The target was an HMA (heavy-metal-associated) domain-containing protein from Actinomycetes, and the sequence used may be just one domain of it.

Target sequence: MSTVTLTTVPLTCPSCIATIERGLARRPGVDAVKVRFASNAVRVEYDPGKVTRDDLVADLDALGYPVRK

The binder was an antibody Fv, with VH and VL each numbered sequentially rather than by an antibody scheme.

Starting design: VH: QVQLQESGPGLVKPSETLSLTCTVSGYSISDGYVFGWIRQPPGKGLEWIGSIYNDGKTLYNPSLKTRVTISVDTSKNQFSLKLSSVTAADTAVYYCARILVTDDEETGDEYHALDIWGQGTMVTVSS VL: QSALTQPPSASGSPGQSVTISCTGTSSDVVDPNFISWYQQHPGKAPKLMIYEVSKRPSGVPDRFSGSKSGNTASLTVSGLQAEDEADYYCSSFTIDFGFVFGGGTKLTVL

Predicted complex (target, then binder):
């Protein structure tokens, strides 16, 4: 199991939480997703044998919440 | 020391817009804290109105959301509340407050608490 | 009616301990893992007493303590003093509903 925290563009509404949590949780290998609204961060626990950090970054971008560098 | 002070008209007519300002002293509003507005009708409990974050995003109480605007003026170190279309039900003491945000690295949880409050200002909605 | 239920009153004699409960009645609206407690004397603004369920801000005496079991958070005031007579509110924070406050408990020191 691995953990990553990804900083996104500003999260502007409460529905962002549900969209991100449900969207990332659909991917096999994702065990937990927590969104930090104030800090614009998404913490993901995942199996690195099934999903990569780059996959999660691409997922966030597709959901409308691109990761910032 | 950080202090918050509410200001604005104490009397507002029905259907008009309630407008309040919170002046922050001892601390720059741009330093990453979150601020909010809370109200308390006479003899009743507390009701959160909304919050504004240092990146400009807002959260509003769903029951008030269509009538509430919270904004910030960093040049004056102030944030403000506008509540439109007021009725007698909006009569209350209005507080501004600072919101302490803390993180738990182990769980990933983000906590919010109202750690500094203004003294409150009474607003009466009456003809 | 609030999604956080508090007893309307509580009382104790000086030096005793009193516990005020705060029970979540709707998990969609409140989250008992995110409870804070506020003290309010008459005519004054509320003051933060407990955050993160059990942490005290600087300046709050250690006779104030917080805990949680299941859907119920508790504020315990030990060694009661006359100045502890006040209204006490619990609050839960969620992004969807913000701060939801309990109805308040009037604590009387006998």
């Amino acid at each position: 199991m691995s953990t990553v925290t990804l900083t996104t563009v500003p999260l502007t509404c409460p529905s962002c939480i549900a969209t991100i949590e449900r969207g990332l949780a659909r991917r096999p290998g994702v065990d937990a997703v927590k969104v930090r609204f104030a800090s614009n961060a998404v913490r993901v626990e995942y199996d690195p044998g099934k999903v990569t950090r780059d996959d999660l970054v691409a997922d966030l971008d597709a959901l409308g919440y691109p990761v910032r560098k | 020391q950080v202090q918050l002070q509410e200001s604005g008209p104490g009397l507002v007519k029905p259907s008009e817009t309630l407008s309040l300002t919170c002046t922050v002293s001892g601390y720059s509003i741009s330093d990453g804290y979150v601020f909010g507005w809370i109200r308390q009708p006479p003899g009743k409990g507390l009701e959160w109105i909304g919050s504004i974050y240092n990146d400009g995003k807002t959260l509003y109480n769903p029951s008030l959301k269509t009538r509430v605007t919270i904004s910030v003026d960093t040049s004056k170190n102030q944030f403000s509340l506008k509540l439109s279309s007021v009725t007698a039900a909006d009569t209350a003491v209005y507080y501004c407050a600072r919101i302490l945000v803390t993180d738990d690295e182990e769980t990933g949880d983000e906590y919010h608490a109202l750690d500094i409050w203004g003294q409150g200002t009474m607003v009466t909605v009456s003809s | 009616q609030s999604a956080l239920t508090q007893p309307p009153s509580a009382s104790g004699s000086p030096g005793q301990s009193v516990t005020i409960s705060c029970t979540g009645t709707s998990s969609d609206v409140v989250d008992p893992n995110f409870i804070s407690w506020y003290q309010q004397h008459p005519g004054k603004a509320p003051k933060l007493m407990i955050y993160e369920v059990s942490k005290r801000p600087s300046g709050v005496p250690d006779r104030f303590s917080g805990s949680k079991s299941g859907n119920t958070a508790s504020l315990t005031v030990s060694g009661l003093q006359a100045e502890d007579e006040a209204d006490y509110y619990c609050s839960s924070f969620t992004i969807d509903f913000g701060f939801v406050f309990g109805g308040g408990t009037k604590l009387t020191v006998l």

The site on the target included Pro14 and Ile17 in a helix, the stretch from Lys34 to Asn40, and nearby Leu11, Thr12 and Arg43. It combined nonpolar surface, notably Phe37, with basic side chains and accessible backbone. The binder met it through CDR-H2, CDR-H3 and CDR-L3.

All structures and effects described here were computed, not measured. Each mutant was made from, and compared with, the best design so far, called the reference.

With VL p.Ile95Trp, predicted binding weakened. Ile95, in CDR-L3, had packed against the target's Pro14, Ile17 and Phe37. The mutant could not be placed reliably, so its contacts were unknown, but the large indole may have crowded this nonpolar patch. The starting design remained the reference.

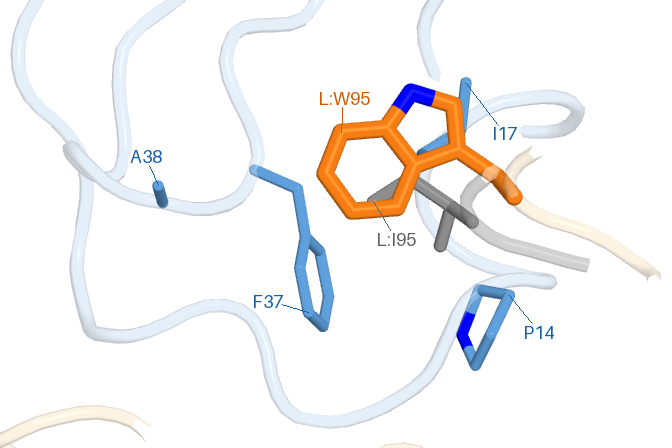
VL p.Ile95Trp beside target Pro14, Ile17, Phe37 and Ala38, with the old side chain gray, the new one orange and target residues blue. Throughout, dashed lines are the polar contacts of just the one model drawn; a bond that most other predictions lack is treated as absent in the text.

Once VH p.Glu110Asp was made, the predicted interaction was severely undermined. Glu110, in CDR-H3, had lain against the target's Arg36, Phe37 and Ala38 and hydrogen-bonded to the backbone of Phe37, Ala38 and Ser39. No dependable pose emerged. Aspartate keeps the charge but is one methylene shorter, which suggested that reach mattered. Glutamate stayed.

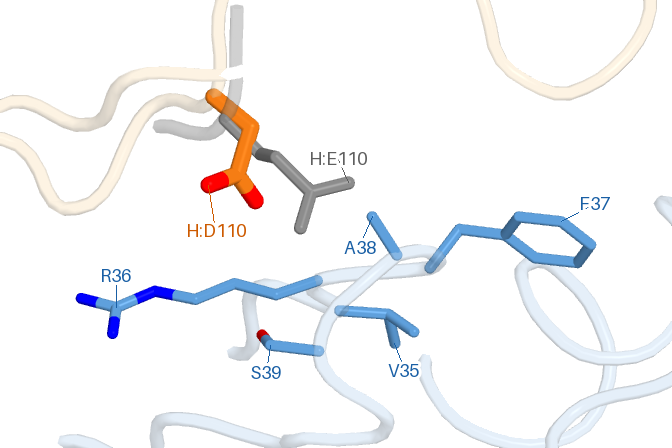
VH p.Glu110Asp, laid onto the earlier design's pose, with target Val35 through Ser39.

The predicted effect of VL p.Ile95Val was stronger binding. Valine touched the same target residues, Pro14, Ile17 and Phe37, and neighboring VL Asp96 now packed against Pro14. Shedding one carbon while staying branched and nonpolar may have let the loop settle closer. This mutant became the reference.

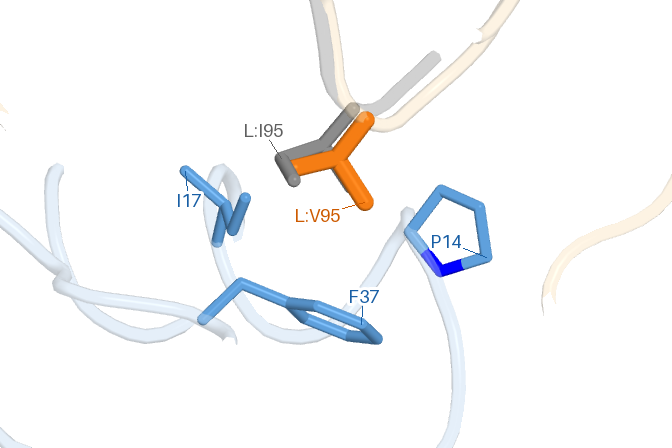
VL p.Ile95Val with target Pro14, Ile17 and Phe37.

With VH p.Tyr53Trp, VH p.Asp104Tyr and VL p.Val95Tyr, modelled binding weakened sharply. Tyr53, in CDR-H2, had rested on the target's Phe37 and Ala38, Asp104 in CDR-H3 had grazed Arg36, and Val95 had covered the nonpolar patch. All three side chains grew, so crowding was plausible, but the pose was uncertain and no single substitution could be blamed. None was kept.

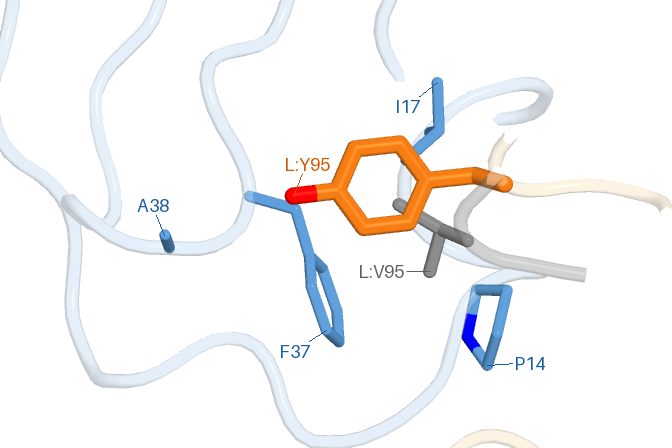
VL p.Val95Tyr with target Pro14, Ile17, Phe37 and Ala38.

Once VH p.Tyr53Phe and VH p.Gly108Arg were made, the computed interaction was badly undermined. The first removed the hydroxyl from the ring lying on the target's Phe37 and Ala38. The second put a long, positive side chain where CDR-H3 had made a backbone hydrogen bond to the target's Arg36. Charge repulsion or lost glycine flexibility could have contributed, though no trustworthy pose was available to show it. Both were discarded.

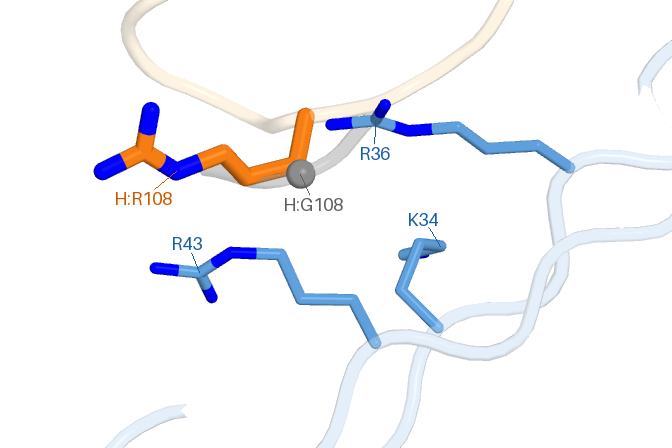
VH p.Gly108Arg with target Lys34, Arg36 and Arg43.

The expected effect of VH p.Asp104Asn, VH p.Glu106Ser and VL p.Asp96Asn was stronger binding. In the reference, Asp104 had only brushed the target's Arg36, and Glu106 its Arg43 and Glu45. Neither replacement held a steady contact. Asn96 eased away from Pro14, while VH Asp109 gained packing against Lys34. These three acidic side chains thus seemed dispensable, although the contacts did not reveal which substitution helped. All three entered the new reference.

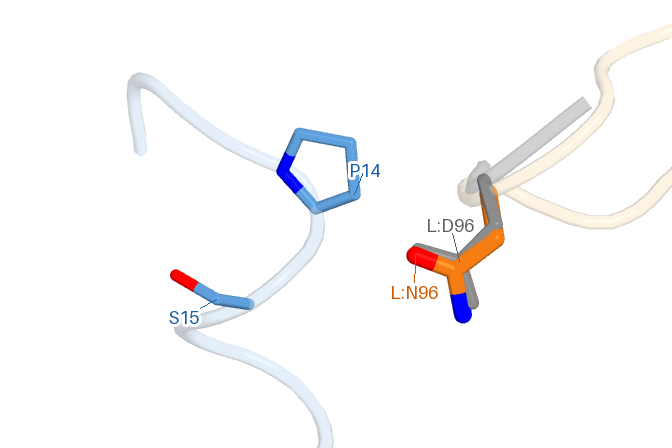
VL p.Asp96Asn with target Pro14 and Ser15.

With VH p.Tyr53Gln, VH p.Leu59His and VL p.Val95Met, predicted binding fell steeply. Each original residue had packed against the target's Phe37, and Leu59, in CDR-H2, had shared Pro14 with Val95. The model found no convincing placement. Two more polar side chains and a longer, flexible one may have disrupted this hydrophobic cluster. The reference stood.

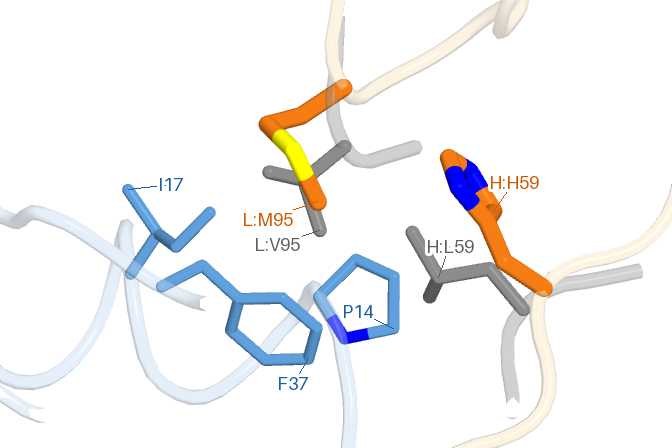
VL p.Val95Met and VH p.Leu59His with target Pro14, Ile17 and Phe37.

Once VH p.Asp103Asn, VL p.Val95Phe and VL p.Asn96Ser were made, the modelled interaction was greatly undermined. Asn103, in CDR-H3, still packed against the target's Arg36 but, being neutral, lost the salt bridge that Asp103 had by then formed. Phe95 kept Ile17 and Phe37 but lost Pro14, which Ser96, like Asn96, only skimmed. VH Asp109 also stopped packing against Lys34. The missing charge pair and the altered nonpolar fit were both credible causes. Nothing was carried forward.

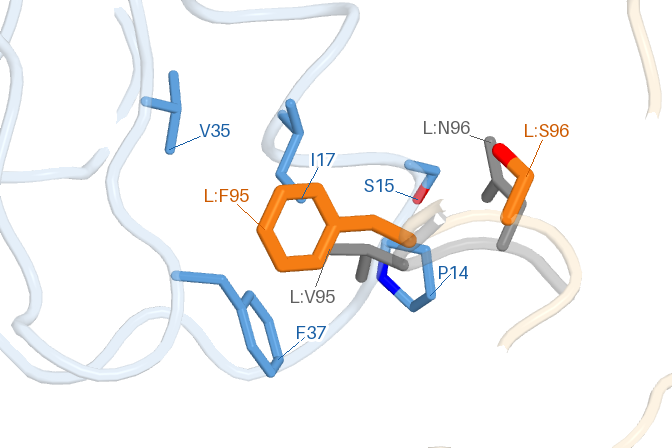
VL p.Val95Phe and VL p.Asn96Ser with target Pro14, Ser15, Ile17, Val35 and Phe37.

The computed effect of VL p.Thr94Ser, VL p.Val95Ile and VL p.Asn96Asp was weaker binding. Position 94 had no lasting contact in either form. Ile95 met the same target residues as valine, Asp96 hardly reached Pro14, and VH Asp109 lost its packing on Lys34. The result agreed with the earlier preference for valine, without isolating it. The reference was unchanged.

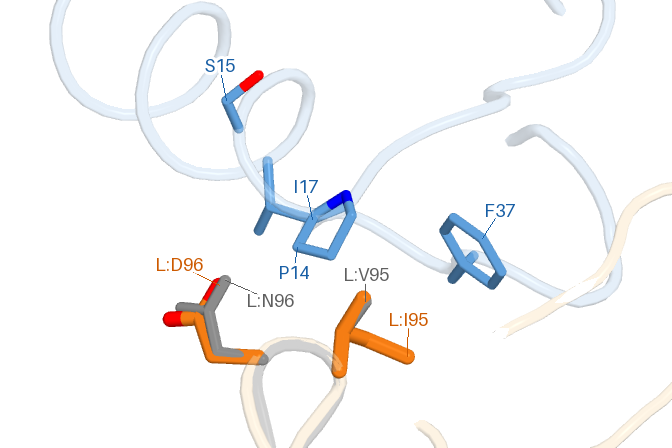
VL p.Val95Ile and VL p.Asn96Asp with target Pro14, Ser15, Ile17 and Phe37.

With VH p.Tyr53Val, VH p.Lys57Ile and VH p.Thr107Leu, predicted binding weakened greatly. Lys57, in CDR-H2, had packed against the target's Leu11 and Phe37 and hydrogen-bonded to their backbone and to Asn40. An isoleucine side chain cannot donate such bonds. Valine also removed the ring at 53, whereas Thr107, in CDR-H3, had only grazed Lys34 and Arg43. The pose was unresolved, the causes were inseparable, and the mutant was dropped.

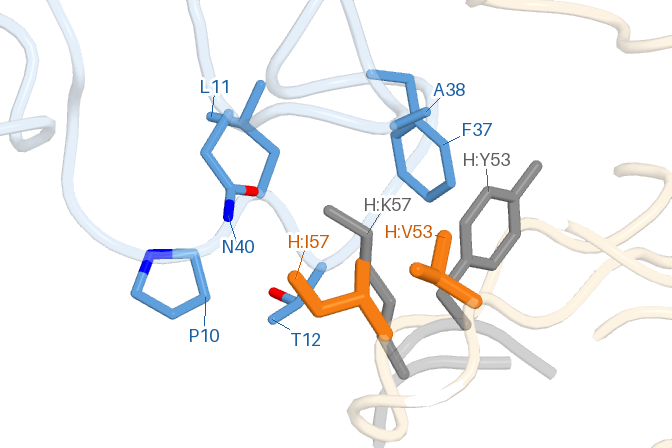
VH p.Lys57Ile and VH p.Tyr53Val with target Pro10, Leu11, Thr12, Phe37, Ala38 and Asn40.

Once VH p.Asp109Trp and VH p.His112Tyr were made, both in CDR-H3, the predicted interaction was about as strong as in the reference. Trp109 gave up the salt bridge to the target's Lys34 but still packed against it. Tyr112 packed on Ala38 and hydrogen-bonded to its backbone, where histidine had made only glancing contact. Gains and losses may have cancelled, and neither substitution was adopted.

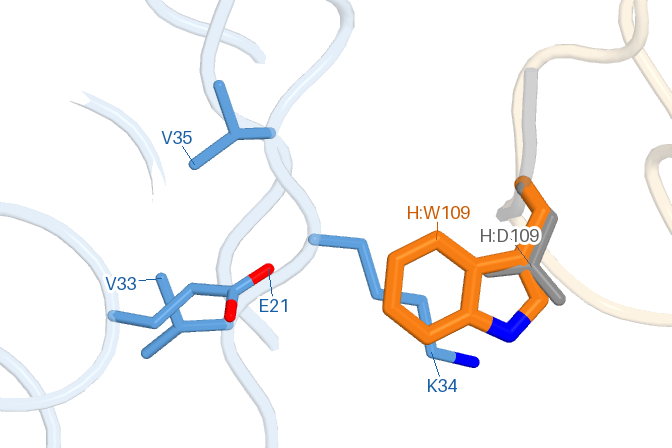
VH p.Asp109Trp with target Glu21, Val33, Lys34 and Val35.

The expected effect of VH p.Asn54Pro and VH p.Asp109Glu was binding neither stronger nor weaker. Glu109 preserved both the packing and the salt bridge with the target's Lys34, so extra length seemed tolerated there. Pro54, in CDR-H2, lost asparagine's marginal contact with Ala38, and VH Asp103 no longer packed on Arg36. The reference was retained.

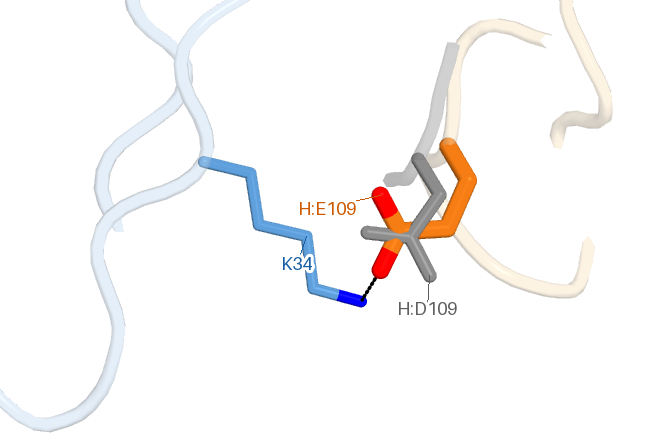
VH p.Asp109Glu with target Lys34.

With VL p.Pro32Ile and VL p.Asn96Asp, modelled binding held steady. Position 32, in CDR-L1, made no consistent target contact with either side chain. Asp96 packed on the target's Pro14, which asparagine had scarcely reached, but the added contact brought no evident advantage. Neither substitution was kept.

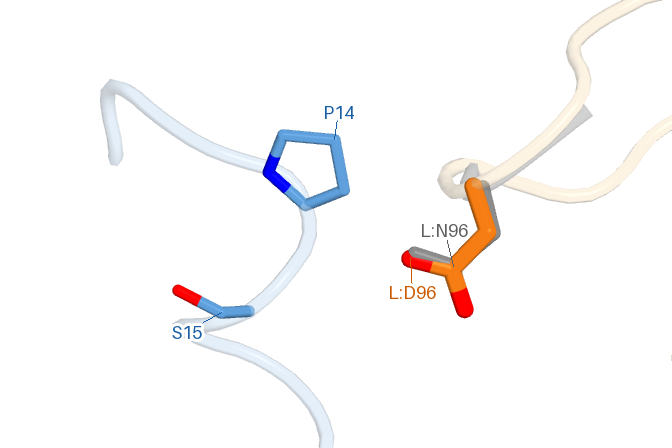
VL p.Asn96Asp with target Pro14 and Ser15.

Once VH p.Tyr33Leu and VH p.Asp109Trp were made, the predicted interaction was strengthened. Trp109 again traded the salt bridge for packing alone, and a broad indole can suit the aliphatic stem of a lysine such as the target's Lys34. Position 33, in CDR-H1, had no steady contact before or after, so any effect there was presumably indirect. Since Trp109 had brought no net gain alongside Tyr112, the credit belonged to the pair, which became the reference.

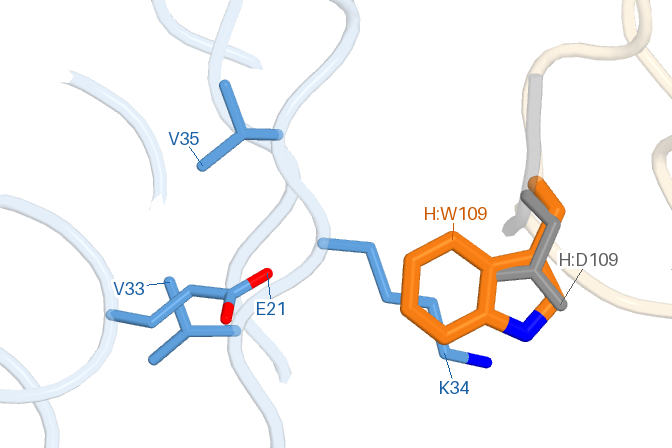
VH p.Asp109Trp with target Glu21, Val33, Lys34 and Val35.

The computed effect of VH p.Tyr53Phe and VL p.Phe97Thr was much weaker binding. Phe53 still lay on the target's Phe37 and Ala38, and position 97, in CDR-L3, had no persistent contact in either form. VH Glu110 gained packing on Phe37, but VH Gly108 lost its backbone hydrogen bond to Arg36. These shifts did not clearly explain so large a drop. The tyrosine hydroxyl or the VL ring may have supported the binder's own loops, and both were retained.

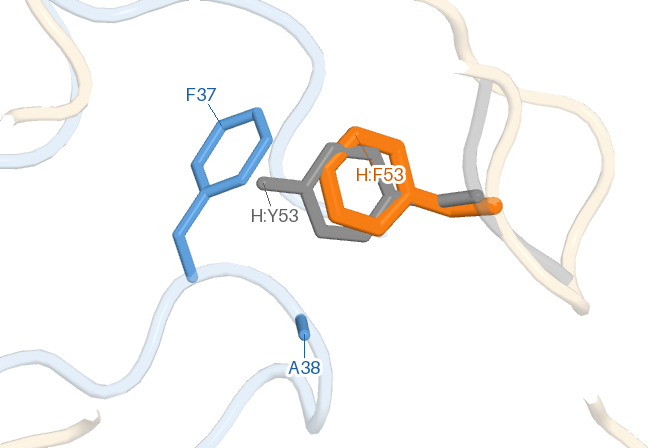
VH p.Tyr53Phe with target Phe37 and Ala38.

With VH p.Tyr53Asn, predicted binding weakened drastically, and no reliable pose was found. A small amide probably could not replace the ring's packing on the target's Phe37 and Ala38. Because this substitution came alone, it gave direct evidence that position 53 mattered. Tyrosine stayed.

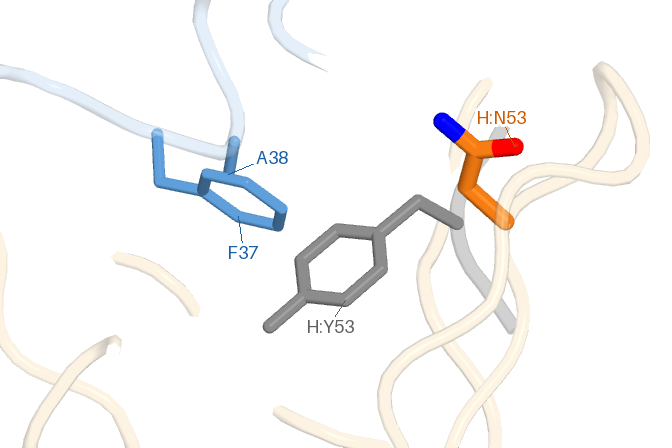
VH p.Tyr53Asn, laid onto the earlier design's pose, with target Phe37 and Ala38.

The best design overall carried VH p.Tyr33Leu, p.Asp104Asn, p.Glu106Ser and p.Asp109Trp, together with VL p.Ile95Val and p.Asp96Asn. It was predicted to bind far better than the starting design, although confidence in its interface was only moderate.

Final design: VH: QVQLQESGPGLVKPSETLSLTCTVSGYSISDGLVFGWIRQPPGKGLEWIGSIYNDGKTLYNPSLKTRVTISVDTSKNQFSLKLSSVTAADTAVYYCARILVTDNESTGWEYHALDIWGQGTMVTVSS VL: QSALTQPPSASGSPGQSVTISCTGTSSDVVDPNFISWYQQHPGKAPKLMIYEVSKRPSGVPDRFSGSKSGNTASLTVSGLQAEDEADYYCSSFTVNFGFVFGGGTKLTVL

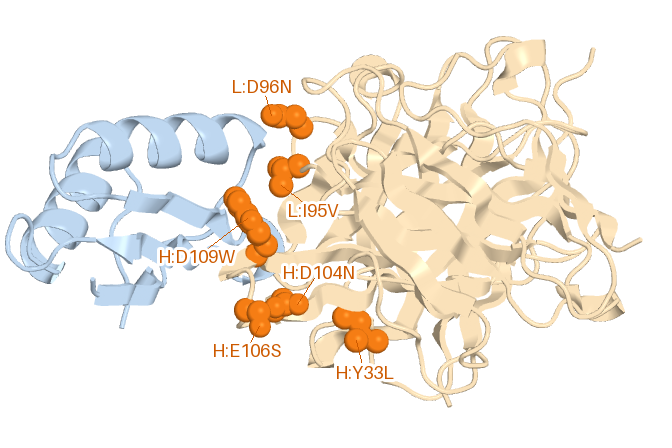
The whole final complex, with the target pale blue, the binder pale orange and side chains that differ from the start as orange spheres.

Taken together, the predictions favored a closely fitted cluster around the target's Phe37, with VH Tyr53, VH Leu59 and VL Val95 reaching onto neighboring Ala38, Pro14 and Ile17. At VL 95, a small, branched, nonpolar side chain did best, and every larger residue tried came in a poorer mutant. At VH 53, every mutant lacking tyrosine fared far worse, even with another aromatic ring, though only asparagine was tested alone.

Around that cluster, the predictions favored polar groups that could reach the target's backbone, above all the full-length glutamate at VH 110. VH Lys57 as a hydrogen-bond donor, VH Gly108 against Arg36 and VH Asp103 paired with that arginine also looked worth preserving, on the weaker evidence of combined substitutions. The edge was more forgiving: VH 109 accepted an acid or a tryptophan against Lys34, and VH 104, VH 106 and VL 96 needed no negative charge. What the predictions argued against most clearly was adding bulk at VL 95, shortening VH Glu110 or giving up VH Tyr53.